# Side-chain substitutions in a minibinder for a Streptomyces MarR regulator

The starting design was a 64-residue, three-helix minibinder against a MarR family transcriptional regulator from Streptomyces. All structures here were modelled, and binding effects were predicted by scoring those interfaces, not measured.

Target sequence (possibly one domain of the protein): MRGRATRTPGALSLTHARALRVLADQGPLPVGRLAAARETTGAAATQLVNGLAAAGHVTRERPAGDKRSVTVALTDSGRLLHQERQAALTQDLDTALAHHGTVALGTATDVLRELVTIHDRL

Starting binder: SSDSILVIPVILLEIPVIEAKLRAKEAKKNGDKEKYEKYADKDDESYYIAKILEEVIKRRAKEA

Structure prediction before any mutation:
Amino acid sequence: MRGRATRTPGALSLTHARALRVLADQGPLPVGRLAAARETTGAAATQLVNGLAAAGHVTRERPAGDKRSVTVALTDSGRLLHQERQAALTQDLDTALAHHGTVALGTATDVLRELVTIHDRL
Amino acid sequence: SSDSILVIPVILLEIPVIEAKLRAKEAKKNGDKEKYEKYADKDDESYYIAKILEEVIKRRAKEA
């Protein structure tokens, strides 16, 4: 029983998981914009999209009136995969916190907000 | 005490987030594209997990 819970078939690489998350949050994006925060080469961005498209998680679209602009959009499968991954992470964290009281949760919230603030300033 | 038990897991999750960001910045400054991509991926994932943890903690604290 426990082995099944700790092994999720179809686990994504971090690069693929990020791409799905960005598309879920921002909607369809040009291939270049999907890679832009990383200064990733055009070839690397194309390979990322090819892998996700081959797995059925994204499609390439050409918005009407702009043949030179290709955007990447989630398929239903890609959106579901991201949502399932996010829900699994949320549930695992929620379960880990299930036995802690209000004082402990309040303290942890304060610490976490300070660390996120530090990260945001870096 | 049981109150301090939760702080340790939070710190253990957040230290790698800060470290990954600093290592990605250093790799970018040094022109090391391979290390930059490695640590940037770790930074993005670690930060994402931290944000989810923050929301879960806040939700449970309000419901308690």
């Amino acid at each position: 029983m426990r082995g099944r819970a700790t092994r999720t078939p179809g686990a994504l690489s971090l690069t693929h998981a990020r791409a799905l998350r960005v598309l879920a949050d921002q909607g369809p994006l040009p291939v270049g914009r999907l890679a832009a925060a990383r200064e990733t080469t055009g070839a690397a961005a194309t390979q990322l999209v090819n892998g996700l498209a081959a797995a059925g998680h994204v499609t390439r679209e050409r918005p009407a009136g702009d043949k030179r602009s290709v955007t990447v959009a989630l398929t239903d499968s890609g959106r579901l995969l991201h949502q399932e991954r996010q829900a699994a992470l949320t549930q695992d964290l929620d379960t880990a916190l299930a036995h802690h009281g209000t004082v402990a949760l309040g303290t942890a919230t304060d610490v976490l907000r300070e660390l996120v603030t530090i990260h945001d300033r870096l | 005490s049981s109150d301090s038990i939760l702080v340790i897991p939070v710190i253990l999750l957040e230290i790698p987030v800060i470290e990954a960001k600093l290592r990605a910045k250093e790799a970018k400054k040094n022109g090391d594209k391979e290390k930059y991509e490695k640590y940037a991926d770790k930074d993005d994932e670690s930060y994402y997990i931290a944000k989810i943890l923050e929301e879960v903690i806040k939700r449970r604290a309000k419901e308690a």

Binder helices 1 and 3 lay along a largely hydrophobic target surface that included L93, L97, L105, L112 and L115. Helix 2 and the start of helix 3 reached the target's R18, R38 and R85 with acidic side chains. Each variant was built on, and compared with, the best design so far, called the parent.

## 1. I5E and E14V

I5E and E14V, both in helix 1, were together favored by the calculation. Binder I5 had only grazed target H100, whereas E5 hydrogen-bonded to it and packed against H100 and A104. V14 kept the contact with target L115 but gave up L112. A new hydrogen bond and the removal of a charge from among leucines could each have helped. Both substitutions were carried forward.

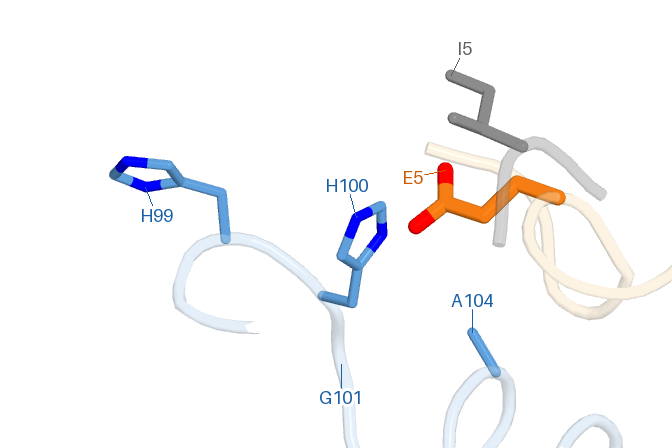
I5E near target H100 and A104, with the old side chain gray, the new one orange and target residues blue, as in all close-ups. In every panel, a dashed line is a polar contact in that particular model; the description keeps to bonds found in a majority of the models.

## 2. E45K and E54V

With E45K and E54V in helix 3, the variant was far inferior by the score. Binder E45 had formed a salt bridge with target R85 and touched L14, while E54 had rested on L112. The variant could not be placed reliably, so its contacts are unknown. A lysine facing an arginine is the likelier problem, though not a proven one.

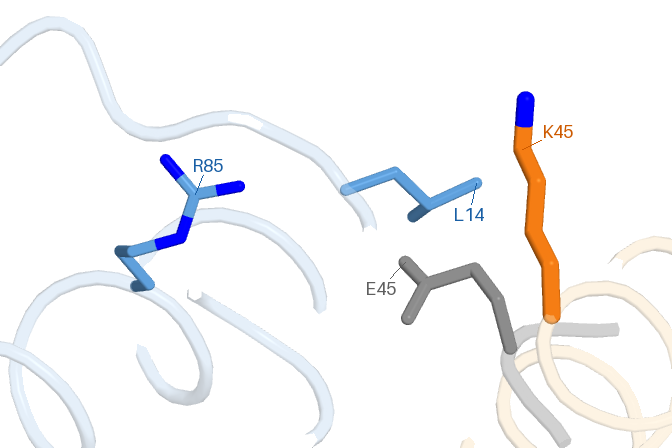
E45K with target L14 and R85.

## 3. K21L and Y36F

K21L in helix 1 and Y36F in helix 2 were strongly disfavored by the calculation. Binder K21 had hydrogen-bonded to the backbone of target H119 and lain against H119 and L122, and Y36 had leaned on R38. No dependable binding mode emerged. Leucine cannot make the lysine's hydrogen bond, which may have mattered, but the tyrosine's hydroxyl was removed too.

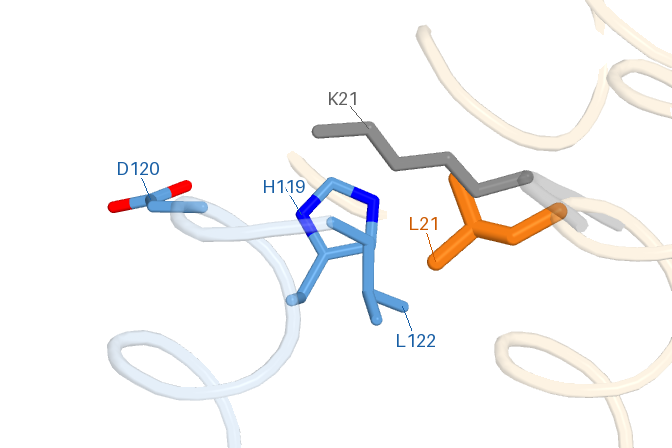
K21L, overlaid on the parent's pose, with target H119, D120 and L122.

## 4. E5I and K33Q

The reversion E5I, paired with K33Q in helix 2, came out inferior by the score. Isoleucine lost the hydrogen bond to target H100 and again hardly reached it. Binder Q33 added a hydrogen bond to the backbone of target E39, where K33 had no lasting contact. That the variant fell behind anyway suggests E5 was useful.

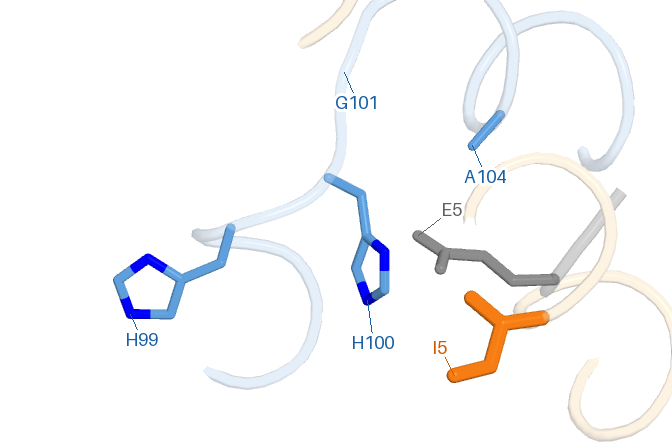
E5I with target H100 and A104.

## 5. D44E and L53K

For D44E and L53K in helix 3, the result was heavily disfavored by the calculation. Binder D44 had formed salt bridges with target R18 and R38, and L53 had nestled among L93, L97 and L112. The modelled placement was too uncertain to give new contacts. Burying a charge among leucines is generally costly, so L53K is the stronger suspect, although the longer acid may also have fitted poorly.

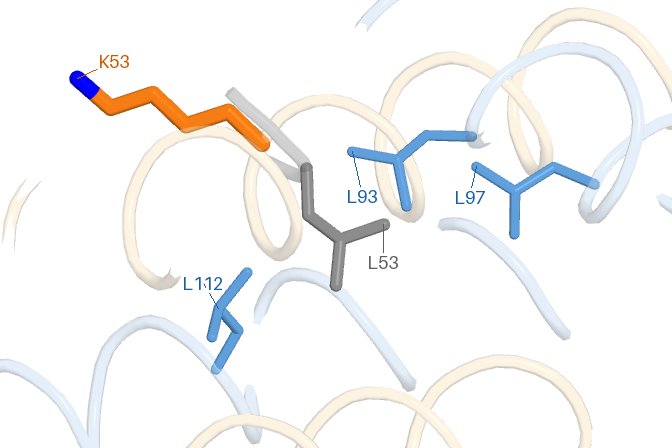
L53K, superimposed on the parent's pose, with target L93, L97 and L112.

## 6. E5L and E45Y

E5L and E45Y produced a variant that was much inferior by the score. It had no trustworthy orientation on the target. Leucine could not replace the hydrogen bond to target H100, nor tyrosine the salt bridge to R85. Both variants lacking binder E45 had fared badly, consistent with a need for an acid there, but each carried another substitution.

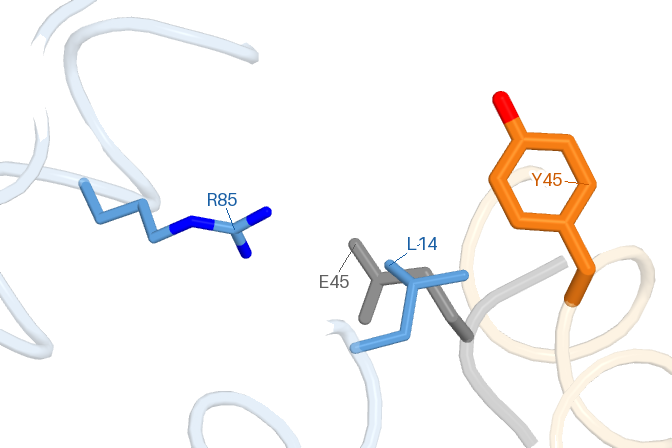
E45Y with target L14 and R85.

## 7. K33R and A64G

K33R in helix 2 and A64G at the binder's C-terminus left the score essentially unchanged. The arginine reached target E39, packing against it and hydrogen-bonding to its backbone, while glycine lost most of the alanine's contact with T102. These peripheral changes either mattered little or cancelled out, and neither was kept.

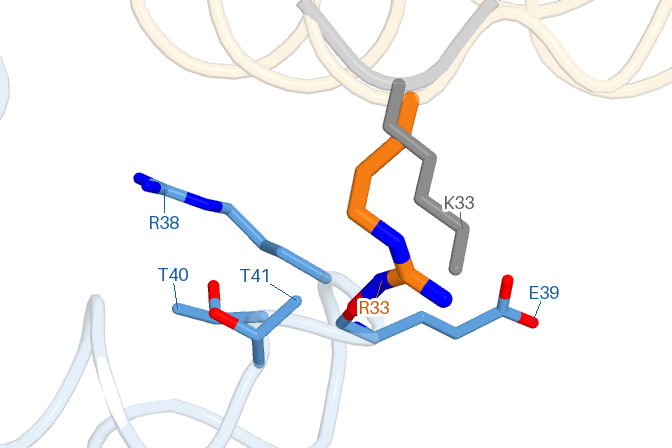
K33R with target R38, E39, T40 and T41.

## 8. D3W and Y47N

D3W in the N-terminal loop, combined with Y47N in helix 3, was disfavored by the calculation. Binder D3 had touched target V103, but tryptophan found no stable partner. Y47 had covered target V116 and H119 and hydrogen-bonded to D120, whereas the shorter asparagine only brushed H119. Binder E5 also lost its hold on H100, so the cost may have been spread across both ends of the interface.

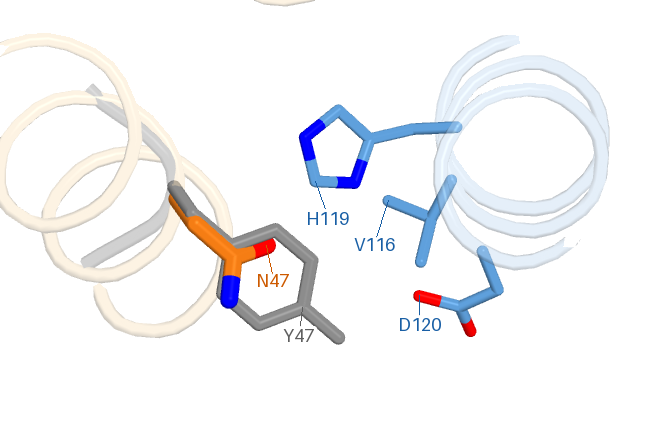
Y47N with target V116, H119 and D120.

## 9. L6K and I18L

Helix 1 received L6K and I18L, and the variant was inferior by the score. Binder L6 had sat against target H100, A104, L105 and A108. Lysine only skimmed H100 and A104, and neighboring E5 lost its contacts. L18 packed more closely than I18 on target L115, I118 and H119, so the charge introduced at a mostly nonpolar site is the more plausible cause.

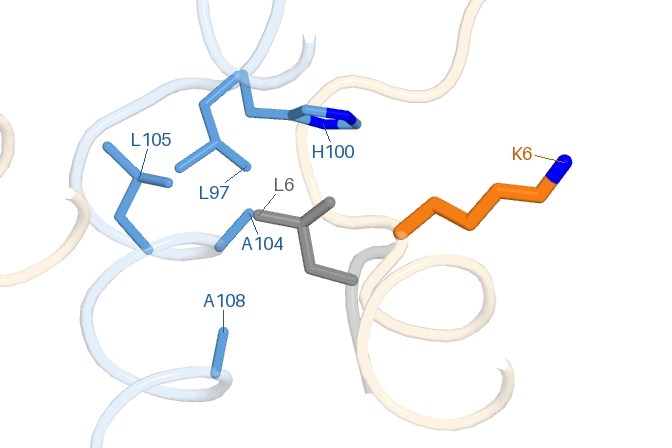
L6K with target L97, H100, A104, L105 and A108.

## 10. E5P and D43S

E5P, together with D43S in the loop before helix 3, was sharply disfavored by the calculation. Proline still packed on target H100 and A104 but lacked the hydrogen bond, and serine lost the aspartate's hydrogen bond to H119. Binder A40 and D41 also loosened from target R38 and T15. Extra packing along helix 1 evidently did not compensate.

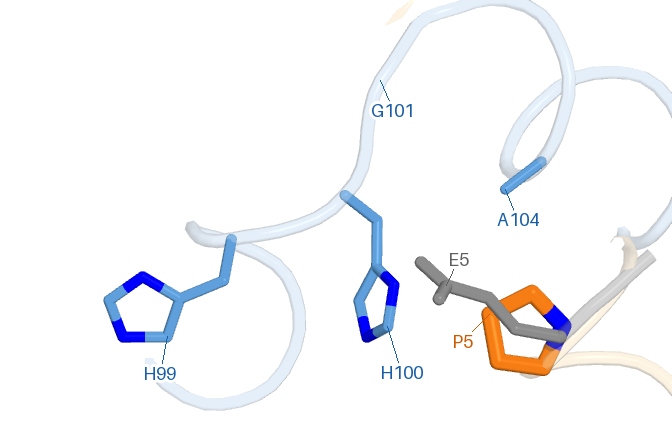
E5P with target H100 and A104.

## 11. E54L and K58E

E54L and K58E, a turn apart in helix 3, proved superior by the score. Binder L54 kept the contact with target L112 and extended it to R113. K58 had scarcely met T109, whereas E58 packed against it and formed a salt bridge with R113. The pair probably suited this patch by putting a nonpolar group beside the leucine and an acid, instead of a like charge, beside the arginine. Both entered the parent.

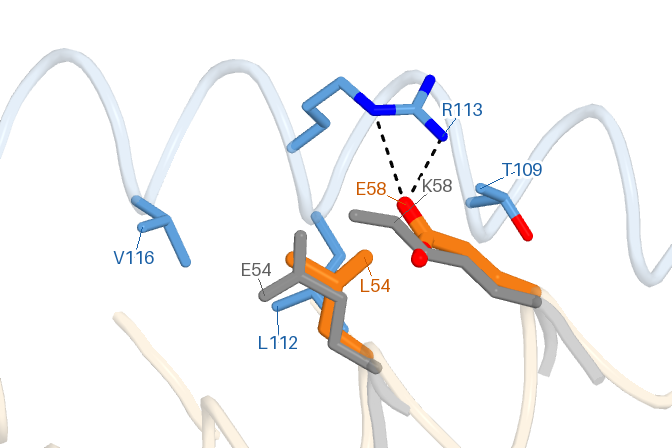
E54L and K58E with target T109, L112, R113 and V116.

## 12. L22F and Y48H

The variant carrying L22F in helix 1 and Y48H in helix 3 was disfavored by the calculation. Phenylalanine did not maintain the leucine's contact with target L122. Histidine stayed against target R21 but lost the tyrosine's packing and hydrogen bond with Q86, perhaps for lack of reach. Either loss could explain the result.

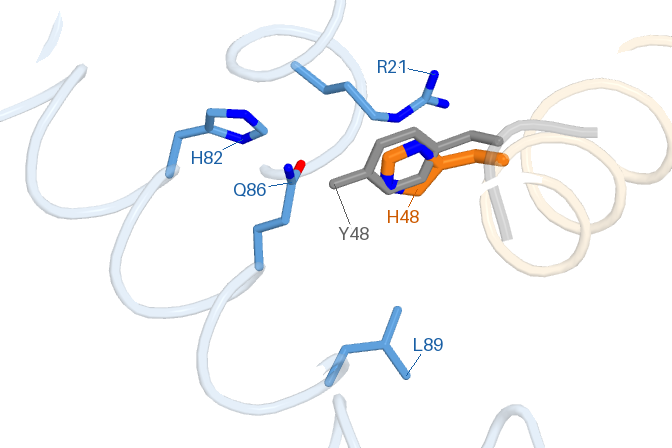
Y48H with target R21, H82, Q86 and L89.

## 13. V14M and I57M

V14M in helix 1 and I57M in helix 3 were jointly favored by the calculation. Binder V14 had reached only target L115, while the longer, flexible methionine spanned L112, L115 and V116. M57 met the same residues as I57: L97, L105, A108 and T109. Fuller hydrophobic packing may have outweighed the loss of the binder's D41 salt bridge to R38 and D43 hydrogen bond to H119. Both methionines were retained.

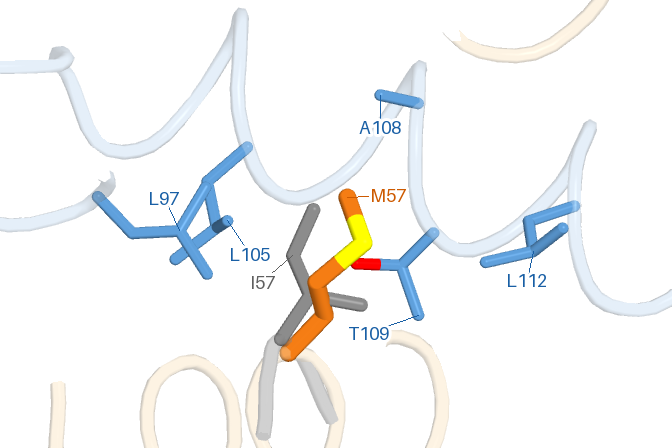
I57M with target L97, L105, A108, T109 and L112.

## 14. I18V and E58F

Adding I18V and E58F made the design inferior by the score. The smaller valine withdrew from target L115 and only grazed H119 and L122. Phenylalanine packed on T109 but could not form the salt bridge with R113. Binder D41 and D43 recovered their polar contacts, which apparently did not make up the difference.

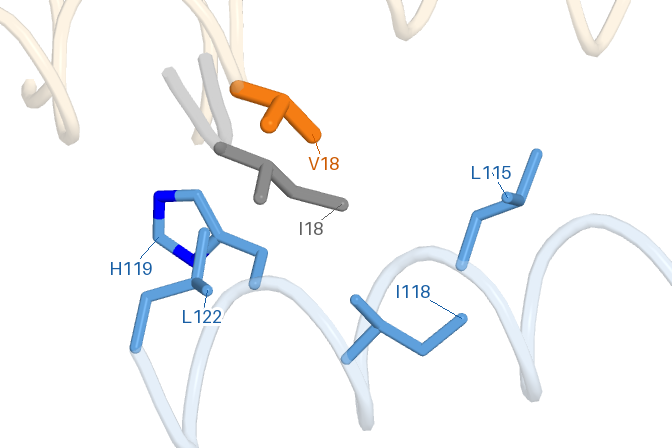
I18V with target L115, I118, H119 and L122.

## 15. D3E and D41A

D3E in the N-terminal loop and D41A in helix 2 were disfavored by the calculation. Binder E3 touched target V103 just as D3 had, and position 41 merely traded a faint contact with A37 for one with R38. Binder I18 slipped off L115, but other contacts were gained, so the interface offers no clear explanation.

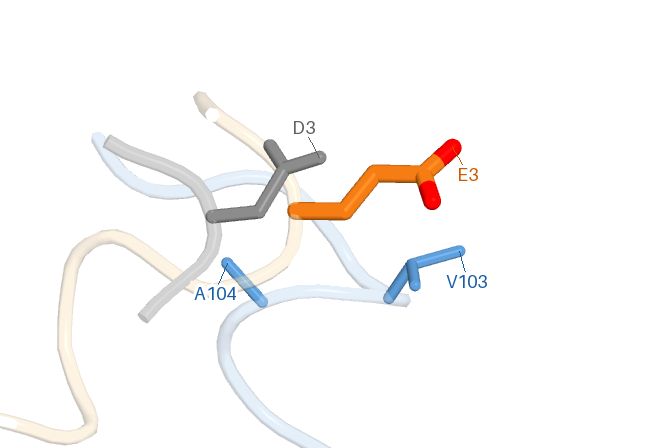
D3E with target V103 and A104.

## 16. S2Y and V17N

With S2Y near the N-terminus and V17N in helix 1, the design was markedly inferior by the score. Tyrosine packed on target A96, whereas serine had lain loosely near A104. Asparagine gave up most of the valine's contact with H119. Binder D3 and E5 also lost V103 and H100, suggesting that the start of helix 1 had shifted.

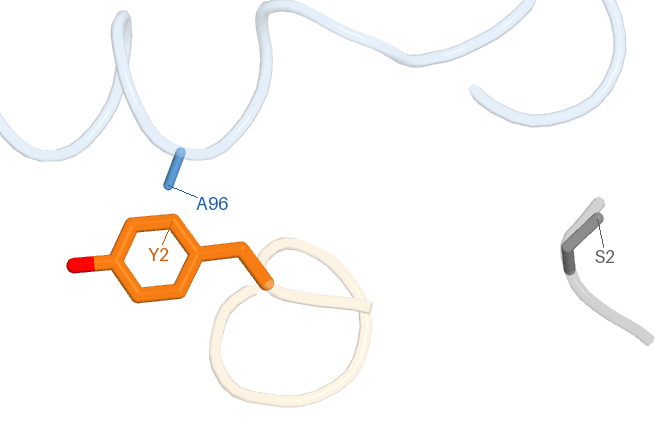
S2Y with target A96, the parent superimposed on the variant's pose.

## The final design

Variant 13 was the best overall, carrying I5E, E14M (by way of valine), E54L, I57M and K58E. It was far superior to the starting design by the score, and its interface was modelled with confidence.

Final binder: SSDSELVIPVILLMIPVIEAKLRAKEAKKNGDKEKYEKYADKDDESYYIAKILLEVMERRAKEA

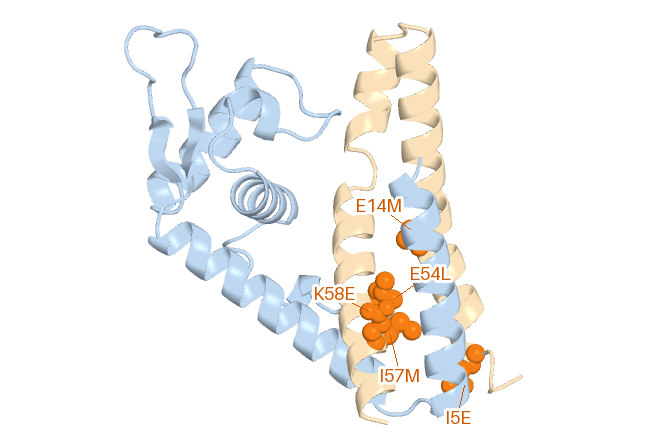
The whole final complex, with the target pale blue, the binder pale orange and side chains that differ from the start as orange spheres.

## What the predictions favor for this target

Because substitutions came in pairs, preferences at single positions are inferences.

The predictions favor a nonpolar core. Binder L6, V10, M14, I18, I52, L53, L54 and M57 covered the target's hydrophobic surface from L89 to V116, with V17 and L22 extending onto H119 and L122. Position 14 appeared to suit a long hydrophobic side chain.

Around that core, they favor acids facing the target's arginines: binder D44 with R18 and R21, E45 with R21 and R85, and E58 with R113. Binder R59 and R60 supplied the opposite charge to target D94. Side chains that both pack and hydrogen-bond also appeared valuable, namely binder E5 at H100, K21 at the H119 backbone, Y47 at D120 and Y48 at Q86.

They argue against lysine at binder positions 6 and 53, losing the acid at 5, 45 or 58, replacing K21 with leucine, and shortening the tyrosines at 47 and 48. Variants with bulky aromatics at 2, 3 or 22 also fell behind, and new contacts at peripheral position 33 brought no evident benefit.